The target is a DUF1858 domain-containing protein from Chloroflexota.

Target sequence: MKDEIVAHSLPTSDMTVAEVLEYWPETVSVFQDFKTACVGCVMAPFDTMSDVARIYQLELSEIIEALHRAVKMADQDGGPATD

Starting antibody Fv, with each chain numbered sequentially: VH: QVQLQESGPGLVAPSQSLSITCTVSGFSLEKDVDNWVRQPPGKGLEWLGMILSNGRTYYNSALKSRLSISKDNSKSQVFLKMNSLHTDDTARYYCARNYEGGMGYWGQGTTVTVSS VL: DIVLTQSPASLSASVGETVTITCRASGNVVFLLAWYQQKQGKSPQLLVYYISNLADGVPSRFSGSGSGTQYSLKINSLQPDDFGSYYCQHVSPRSTFGGGTKLEIK

Co-folded model of the target and the binder:
């Protein structure tokens, strides 16, 4: 049953901040780094990643890549036993 | 400036359906998120669900099979429907709009009593 | 879904006292935690969002704190207007509220 791997697709541009954090809690560092670097930014929980890029004048591809790196690093840290 | 007002049936029989309308007035932001919350007499708040500005909906997991949230942007209305009512569904029903990082605008609520 | 357990369920305090209400989460809520105040017979009002940010118009004697699974709302120097019920919320696509804390005048 390898179905959970397929169900664990990567964050997409149409997902909200709250959805990304719920499905991939490990992405919290990406949002914390963004809040630290962007004085006065308030990420509304139900803005999409596309909304965040537009509102804060960021490159959407850079946000998505950062989220994907955080997810992939968490997978490596949790490296599967031989199952 | 933003005002919400719930309108519902008051008294409903068990096994029937509940329909409540939230009418929103005042300035609308670019992205509005509207929630439904209920409170049984003498008890706490229970989140029922929400609808995003793009029409995407999310529901309380325990109630999802009985709930439907929709909206009509042209009338500035948000709708809650709940099927298969029980007496436990007796509560005050609120609509609430997100502001800042939470539900910053609330209606005054409408009481629904489910009784034979 | 995250379960939020508030304590105490009720508490009595005098004007001028400082009280702390706690909210324990069954899992990590990250920063998406809010607090609401509900005075008797009224609608809830947003008090705190993102753990510690005060909503517009909320006096500075309120403060929120916490991390991981433990969160608190502190009310310094209670005023008569502060008596009522308090709820924490995990702000989520599957949002949940805590069970509430009723704060009564002693």
């Amino acid at each position: 049953m390898k179905d959970e791997i397929v169900a664990h697709s990567l964050p997409t541009s149409d997902m909200t901040v709250a959805e990304v954090l719920e499905y991939w809690p490990e992405t919290v560092s990406v949002f914390q780094d963004f809040k630290t670097a962007c004085v006065g930014c308030v990420m509304a929980p139900f803005d999409t990643m596309s909304d965040v890029a537009r509102i804060y004048q960021l490159e959407l591809s850079e946000i998505i890549e950062a989220l994907h790196r955080a997810v992939k690093m968490a997978d490596q840290d949790g490296g599967p036993a031989t199952d | 400036q933003v005002q919400l007002q719930e309108s519902g049936p008051g008294l409903v029989a068990p096994s029937q359906s509940l329909s409540i309308t939230c009418t929103v007035s005042g300035f609308s932001l670019e992205k509005d998120v509207d929630n439904w919350v209920r409170q049984p007499p003498g008890k706490g708040l229970e989140w029922l669900g929400m609808i995003l500005s793009n029409g995407r909906t999310y529901y309380n997991s325990a109630l999802k099979s009985r709930l439907s949230i929709s909206k009509d942007n042209s009338k500035s209305q948000v709708f809650l429907k709940m099927n298969s009512l029980h007496t436990d569904d007796t509560a005050r029903y609120y609509c609430a709009r997100n502001y800042e990082g939470g539900m910053g605008y609330w209606g005054q609520g409408t009481t629904v009593t489910v009784s034979s | 879904d995250i379960v939020l357990t508030q304590s105490p369920a009720s508490l009595s305090a005098s004007v001028g006292e400082t009280v702390t209400i706690t909210c324990r989460a069954s899992g990590n809520v990250v920063f998406l935690l809010a607090w609401y105040q509900q005075k008797q017979g009224k609608s809830p009002q947003l008090l705190v969002y993102y753990i510690s940010n005060l909503a517009d118009g909320v006096p500075s004697r309120f403060s929120g704190s916490g991390s991981g699974t433990q969160y608190s709302l502190k009310i310094n120097s209670l005023q008569p207007d502060d008596f009522g019920s308090y709820y924490c919320q995990h702000v989520s696509p599957r949002s949940t509220f805590g069970g509430g804390t009723k704060l009564e005048i002693k």

No experiment stands behind these structures or binding outcomes; all are computed predictions.

Problem: What happens to predicted binding if we change heavy leucine 52 to aspartate and light arginine 94 to lysine?

Solution: It gets weaker, so the starting design remains the current lead. There, heavy Leu52 rests against target Phe46, and light Arg94 forms a salt bridge with target Glu22. The mutant cannot be placed reliably. A charge beside the phenyl ring may be unfavorable, but either replacement could be responsible.

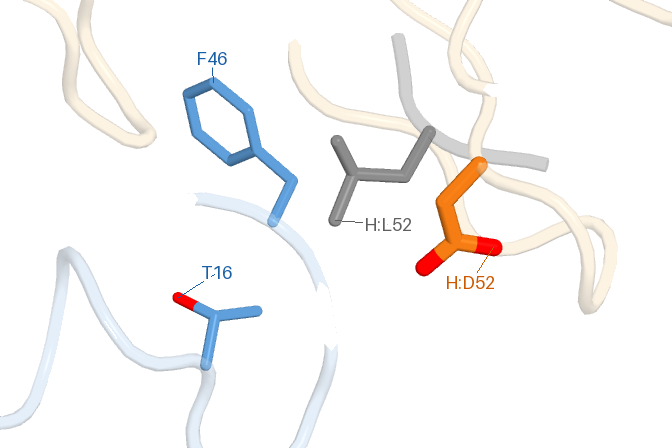
Heavy leucine 52 to aspartate near target Thr16 and Phe46, with the old side chain gray, the new one orange and target residues blue. Only one of the repeated predictions is pictured each time, with dashes for its possible hydrogen bonds; the text follows the consensus of the predictions, so the two can differ.

Problem: With heavy lysine 31 to asparagine and light valine 30 to leucine, does the modelled antibody hold on as well as before?

Solution: Yes, and even better; both replacements are kept. Heavy Asn31 trades a salt bridge with target Asp51 for hydrogen bonds to Asp47 and Asp51. The longer light Leu30 retains target Leu21 and Val28 and also reaches Pro25. Either gain may outweigh the lost hydrogen bond between light Ser92 and target Glu22.

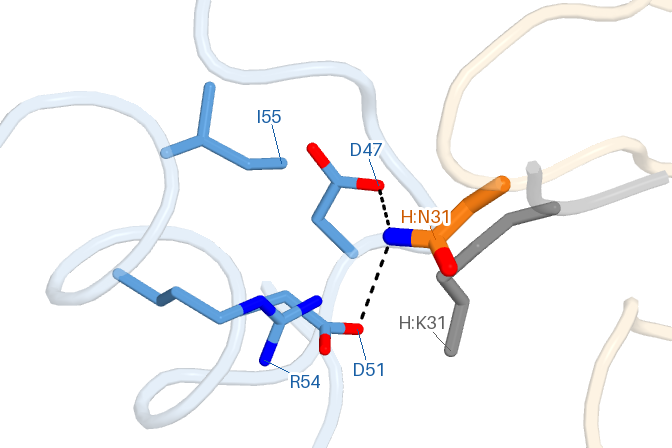
Heavy lysine 31 to asparagine, with target Asp47, Asp51, Arg54 and Ile55.

Problem: Might light leucine 30 to tryptophan be expected to weaken binding?

Solution: Yes, much poorer binding is expected, and leucine stays. It fits against target Leu21, Pro25 and Val28, whereas the mutant has no dependable pose. Tryptophan is probably too bulky for this nonpolar patch.

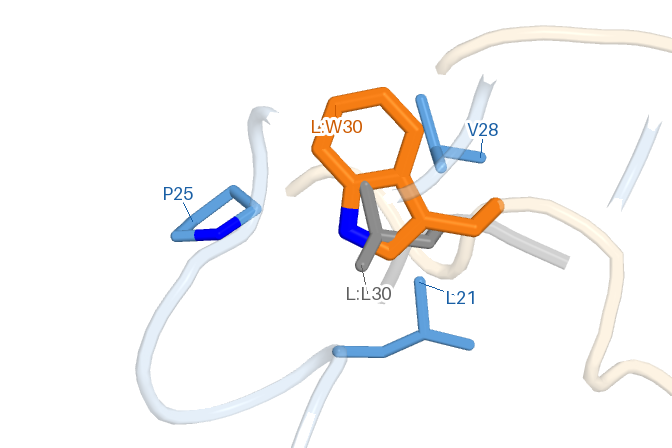
Light leucine 30 to tryptophan, with target Leu21, Pro25 and Val28.

Problem: Suppose we change light leucine 30 to isoleucine and light proline 93 to serine. Is that a predicted upgrade?

Solution: No, a large downgrade, and neither is kept. In the current lead, light Leu30 covers the nonpolar patch and light Pro93 meets target Ala18, Glu19 and Phe46. The mutant's placement is uncertain. Isoleucine's different branching or the loss of proline's rigid ring could explain the drop.

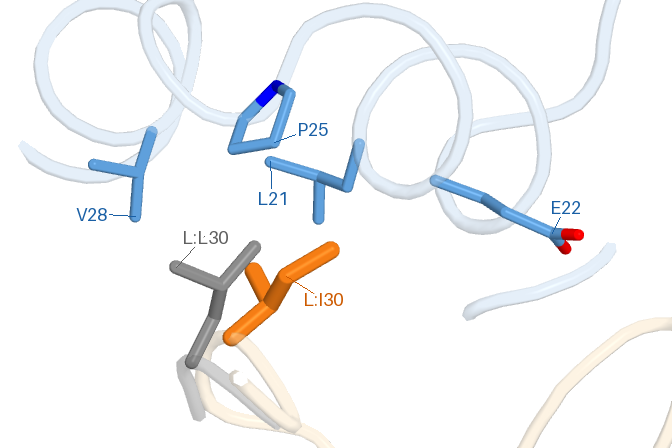
Light leucine 30 to isoleucine, overlaid on the earlier pose near target Leu21, Pro25 and Val28.

Problem: Evaluate heavy tyrosine 58 to phenylalanine with light serine 92 to arginine: is predicted binding better, worse or equivalent?

Solution: Worse, so the current lead stands. Phenylalanine lacks the hydroxyl through which heavy Tyr58 bonds to target Glu19. Arginine adds bulk where light Ser92 only grazes target Glu22 and Phe46. Without a trustworthy pose, both explanations remain tentative.

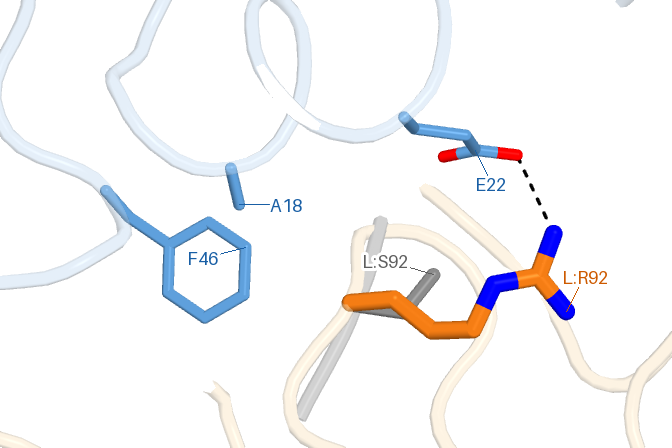
Light serine 92 to arginine, with target Ala18, Glu22 and Phe46.

Problem: Given heavy threonine 57 to leucine and light serine 92 to alanine, would the modelled antibody hold on more firmly?

Solution: Yes, more firmly, and both carry forward. Heavy position 57 makes no lasting contact before or after, and light Ala92 just brushes target Phe46. Elsewhere, light Tyr50 gains target Lys35, while light Pro93 loses target Phe46. These contacts do not clearly explain the improvement.

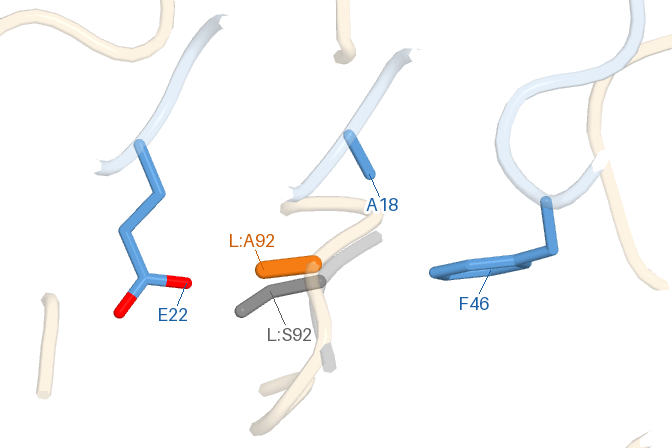
Light serine 92 to alanine, with target Ala18, Glu22 and Phe46.

Problem: What happens to predicted binding if we go with heavy leucine 52 to tyrosine?

Solution: It gets far weaker, so leucine stays. Tyrosine hydrogen-bonds to target Thr16 and lies against Thr16 and Glu19, but gives up leucine's contact with Phe46. Although heavy Asn98 now meets that ring, a compact nonpolar side chain at heavy position 52 seems worth more than the new contacts.

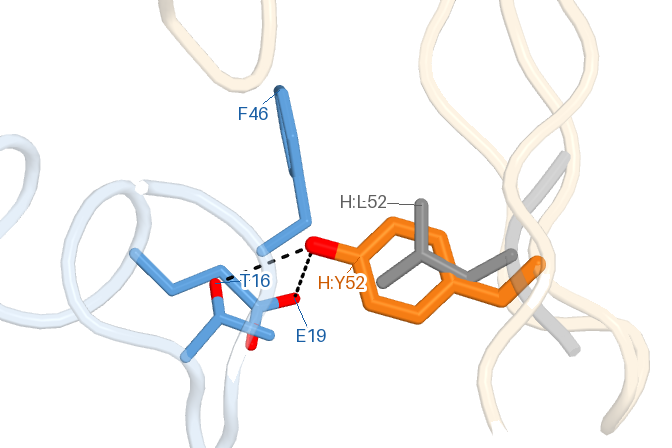
Heavy leucine 52 to tyrosine, with the old binder overlaid on the new pose near target Thr16, Glu19 and Phe46.

Problem: With heavy asparagine 31 to valine and heavy methionine 50 to glutamine, is the antibody predicted to hold on as well?

Solution: No, far less well, and both are dropped. Valine's side chain cannot reproduce the hydrogen bonds to target Asp47 and Asp51, and glutamine puts a polar amide where methionine meets target Phe46. Either could hurt, but no reliable complex emerges to distinguish them.

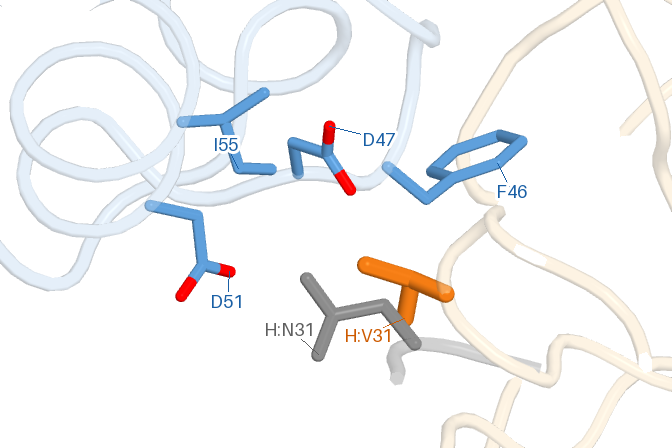
Heavy asparagine 31 to valine, overlaid on the earlier pose near target Phe46, Asp47 and Asp51.

Problem: Might heavy arginine 56 to tyrosine with light phenylalanine 31 to tyrosine be expected to bind more poorly?

Solution: Yes, much more poorly; neither is kept. Heavy Arg56 forms a salt bridge with target Glu19 and a hydrogen bond to the Asp14 backbone, and tyrosine loses both. Light Tyr31 retains target Leu21, Val28 and Phe31 but loses Gln32. The missing charge pair is a plausible cause, though it is not tested alone.

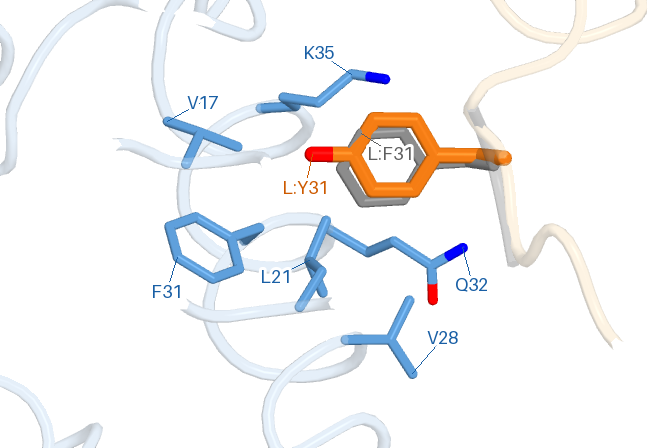
Light phenylalanine 31 to tyrosine, with target Leu21, Val28, Phe31 and Gln32.

Problem: Suppose we change heavy glutamate 100 to lysine. Would that upgrade predicted binding?

Solution: Yes, an upgrade, and this mutant becomes the current lead. Both side chains lie against target Val42, and heavy Glu30 loses its salt bridge with target Arg54, so the contacts do not explain the gain. A positive charge may better suit this generally acidic target.

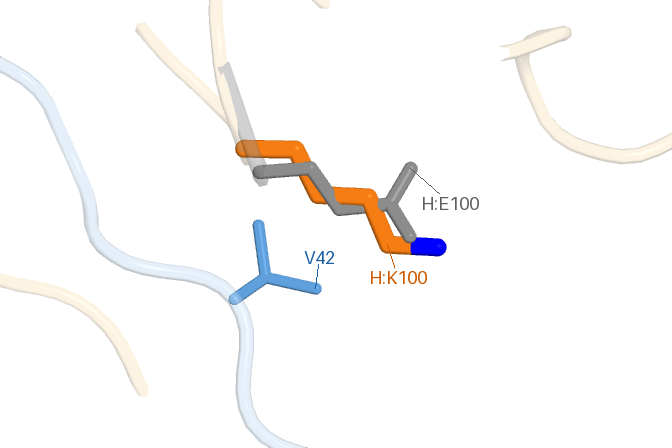
Heavy glutamate 100 to lysine, with target Val42.

Problem: Evaluate light alanine 92 to threonine: a better, worse or equivalent predicted binder?

Solution: Far worse, so alanine stays. Alanine skims target Glu22 and Phe46, while threonine skims Ala18 and Phe46. Light Pro93 exchanges target Glu22 for Phe46, and light Tyr50 loses its packing against target Met43. The branched side chain may be nudging its neighbors out of place.

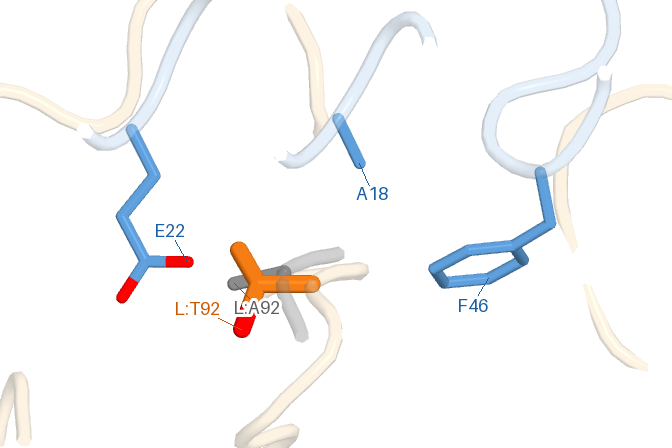
Light alanine 92 to threonine, with target Ala18, Glu22 and Phe46.

Problem: Given light leucine 30 to alanine and light alanine 92 to tryptophan, would the modelled grip be firmer?

Solution: No, much less firm, and both are discarded. The mutant finds no convincing pose. Alanine is probably too short to cover target Leu21, Pro25 and Val28 as leucine does, while tryptophan may crowd the space beside target Glu22 and Phe46.

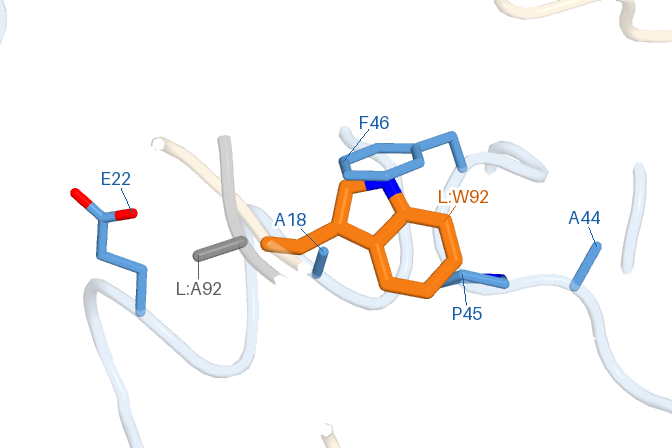
Light alanine 92 to tryptophan, overlaid on the earlier pose near target Ala18, Glu22 and Phe46.

Problem: What happens to predicted binding with heavy methionine 103 to isoleucine and light phenylalanine 31 to leucine?

Solution: It improves, and both join the current lead. Light Leu31 keeps target Val28 and Phe31 and trades Leu21 for Gln32. Light Leu32 gains target Pro45, and light Pro93 gains target Phe46. The smaller leucine may let the loops settle closer. Heavy position 103 has no stable target contact either way, but could help indirectly.

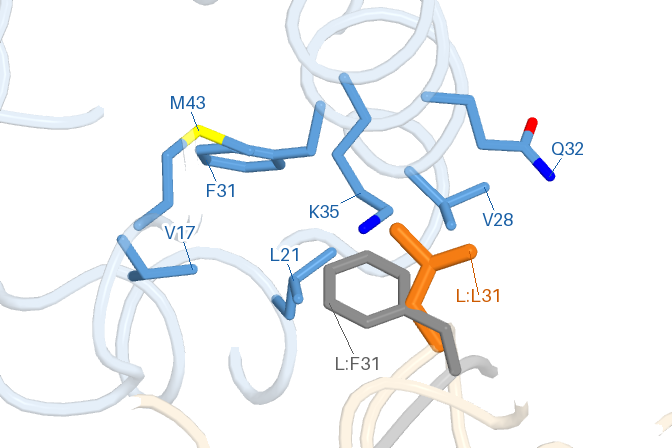
Light phenylalanine 31 to leucine, with target Leu21, Val28, Phe31 and Gln32.

Problem: With heavy arginine 56 to tyrosine and heavy tyrosine 59 to histidine, does the modelled antibody still hold on as well?

Solution: No, far less well; the current lead stands. Heavy position 56 loses its salt bridge with target Glu19, and heavy Tyr58 and light Pro93 stop packing against that glutamate. Neither residue at heavy position 59 engages the target steadily. This second setback with heavy Tyr56 suggests, without proving, that the arginine matters.

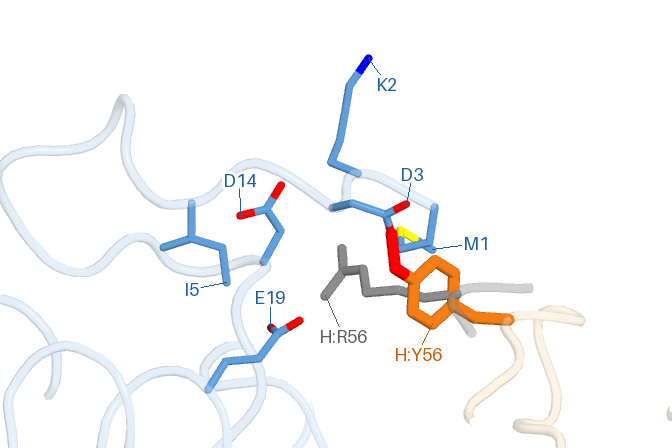
Heavy arginine 56 to tyrosine, with target Ile5, Asp14 and Glu19.

Problem: Might heavy tyrosine 59 to methionine with heavy glycine 101 to alanine be expected to weaken binding?

Solution: Yes, much weaker binding is expected, and neither is kept. Heavy Ala101 presses against target Pro45, which glycine only grazes, and heavy position 59 still lacks a lasting contact. However, heavy Arg56 and Tyr58 lose their packing on target Glu19. Either replacement may distort the binding loops.

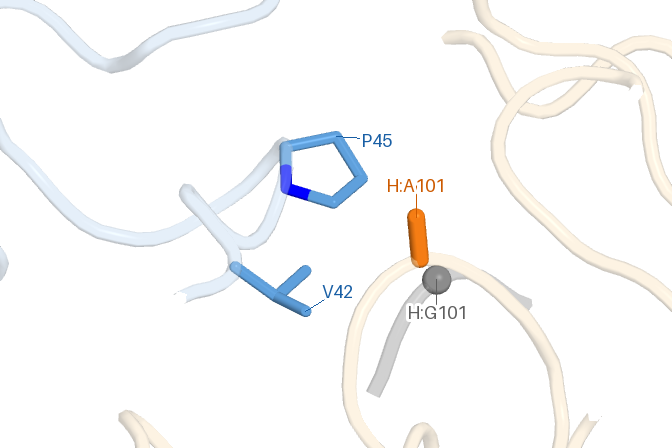
Heavy glycine 101 to alanine, with target Val42 and Pro45.

The best design overall, predicted to bind far better than the start, is: VH: QVQLQESGPGLVAPSQSLSITCTVSGFSLENDVDNWVRQPPGKGLEWLGMILSNGRLYYNSALKSRLSISKDNSKSQVFLKMNSLHTDDTARYYCARNYKGGIGYWGQGTTVTVSS VL: DIVLTQSPASLSASVGETVTITCRASGNVLLLLAWYQQKQGKSPQLLVYYISNLADGVPSRFSGSGSGTQYSLKINSLQPDDFGSYYCQHVAPRSTFGGGTKLEIK

It carries heavy Asn31, Leu57, Lys100 and Ile103 with light Leu30, Leu31 and Ala92, and its interface is modelled with confidence.

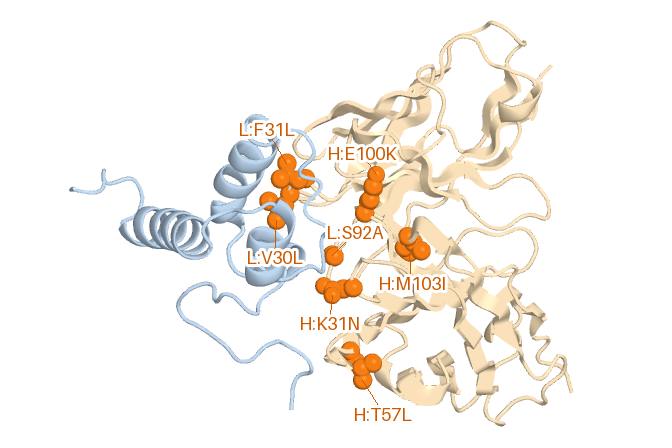
The final complex, with the target pale blue, the binder pale orange and side chains that differ from the start as orange spheres.

The predictions favor medium-sized nonpolar side chains over two target patches. Heavy Val33, Met50 and Leu52 and light Leu32, Val91 and Pro93 gather around target Pro45 and Phe46. Light Leu30 and Leu31 cover target Leu21, Pro25, Val28 and Phe31.

Around these patches, they favor positive charges and hydrogen-bond donors: heavy Arg56 and Tyr58 for target Glu19, light Arg94 for target Glu22, heavy Asn31 for target Asp47 and Asp51, and light Tyr50 for the target Met43 backbone. Lysine is preferred to glutamate at heavy position 100.

The clearest things to avoid are tryptophan at light position 30, tyrosine at heavy position 52 and threonine at light position 92, which appears to need a very small residue. Paired replacements also argue, less directly, against placing polar groups at heavy positions 50 and 52 or removing the partners of target Glu19.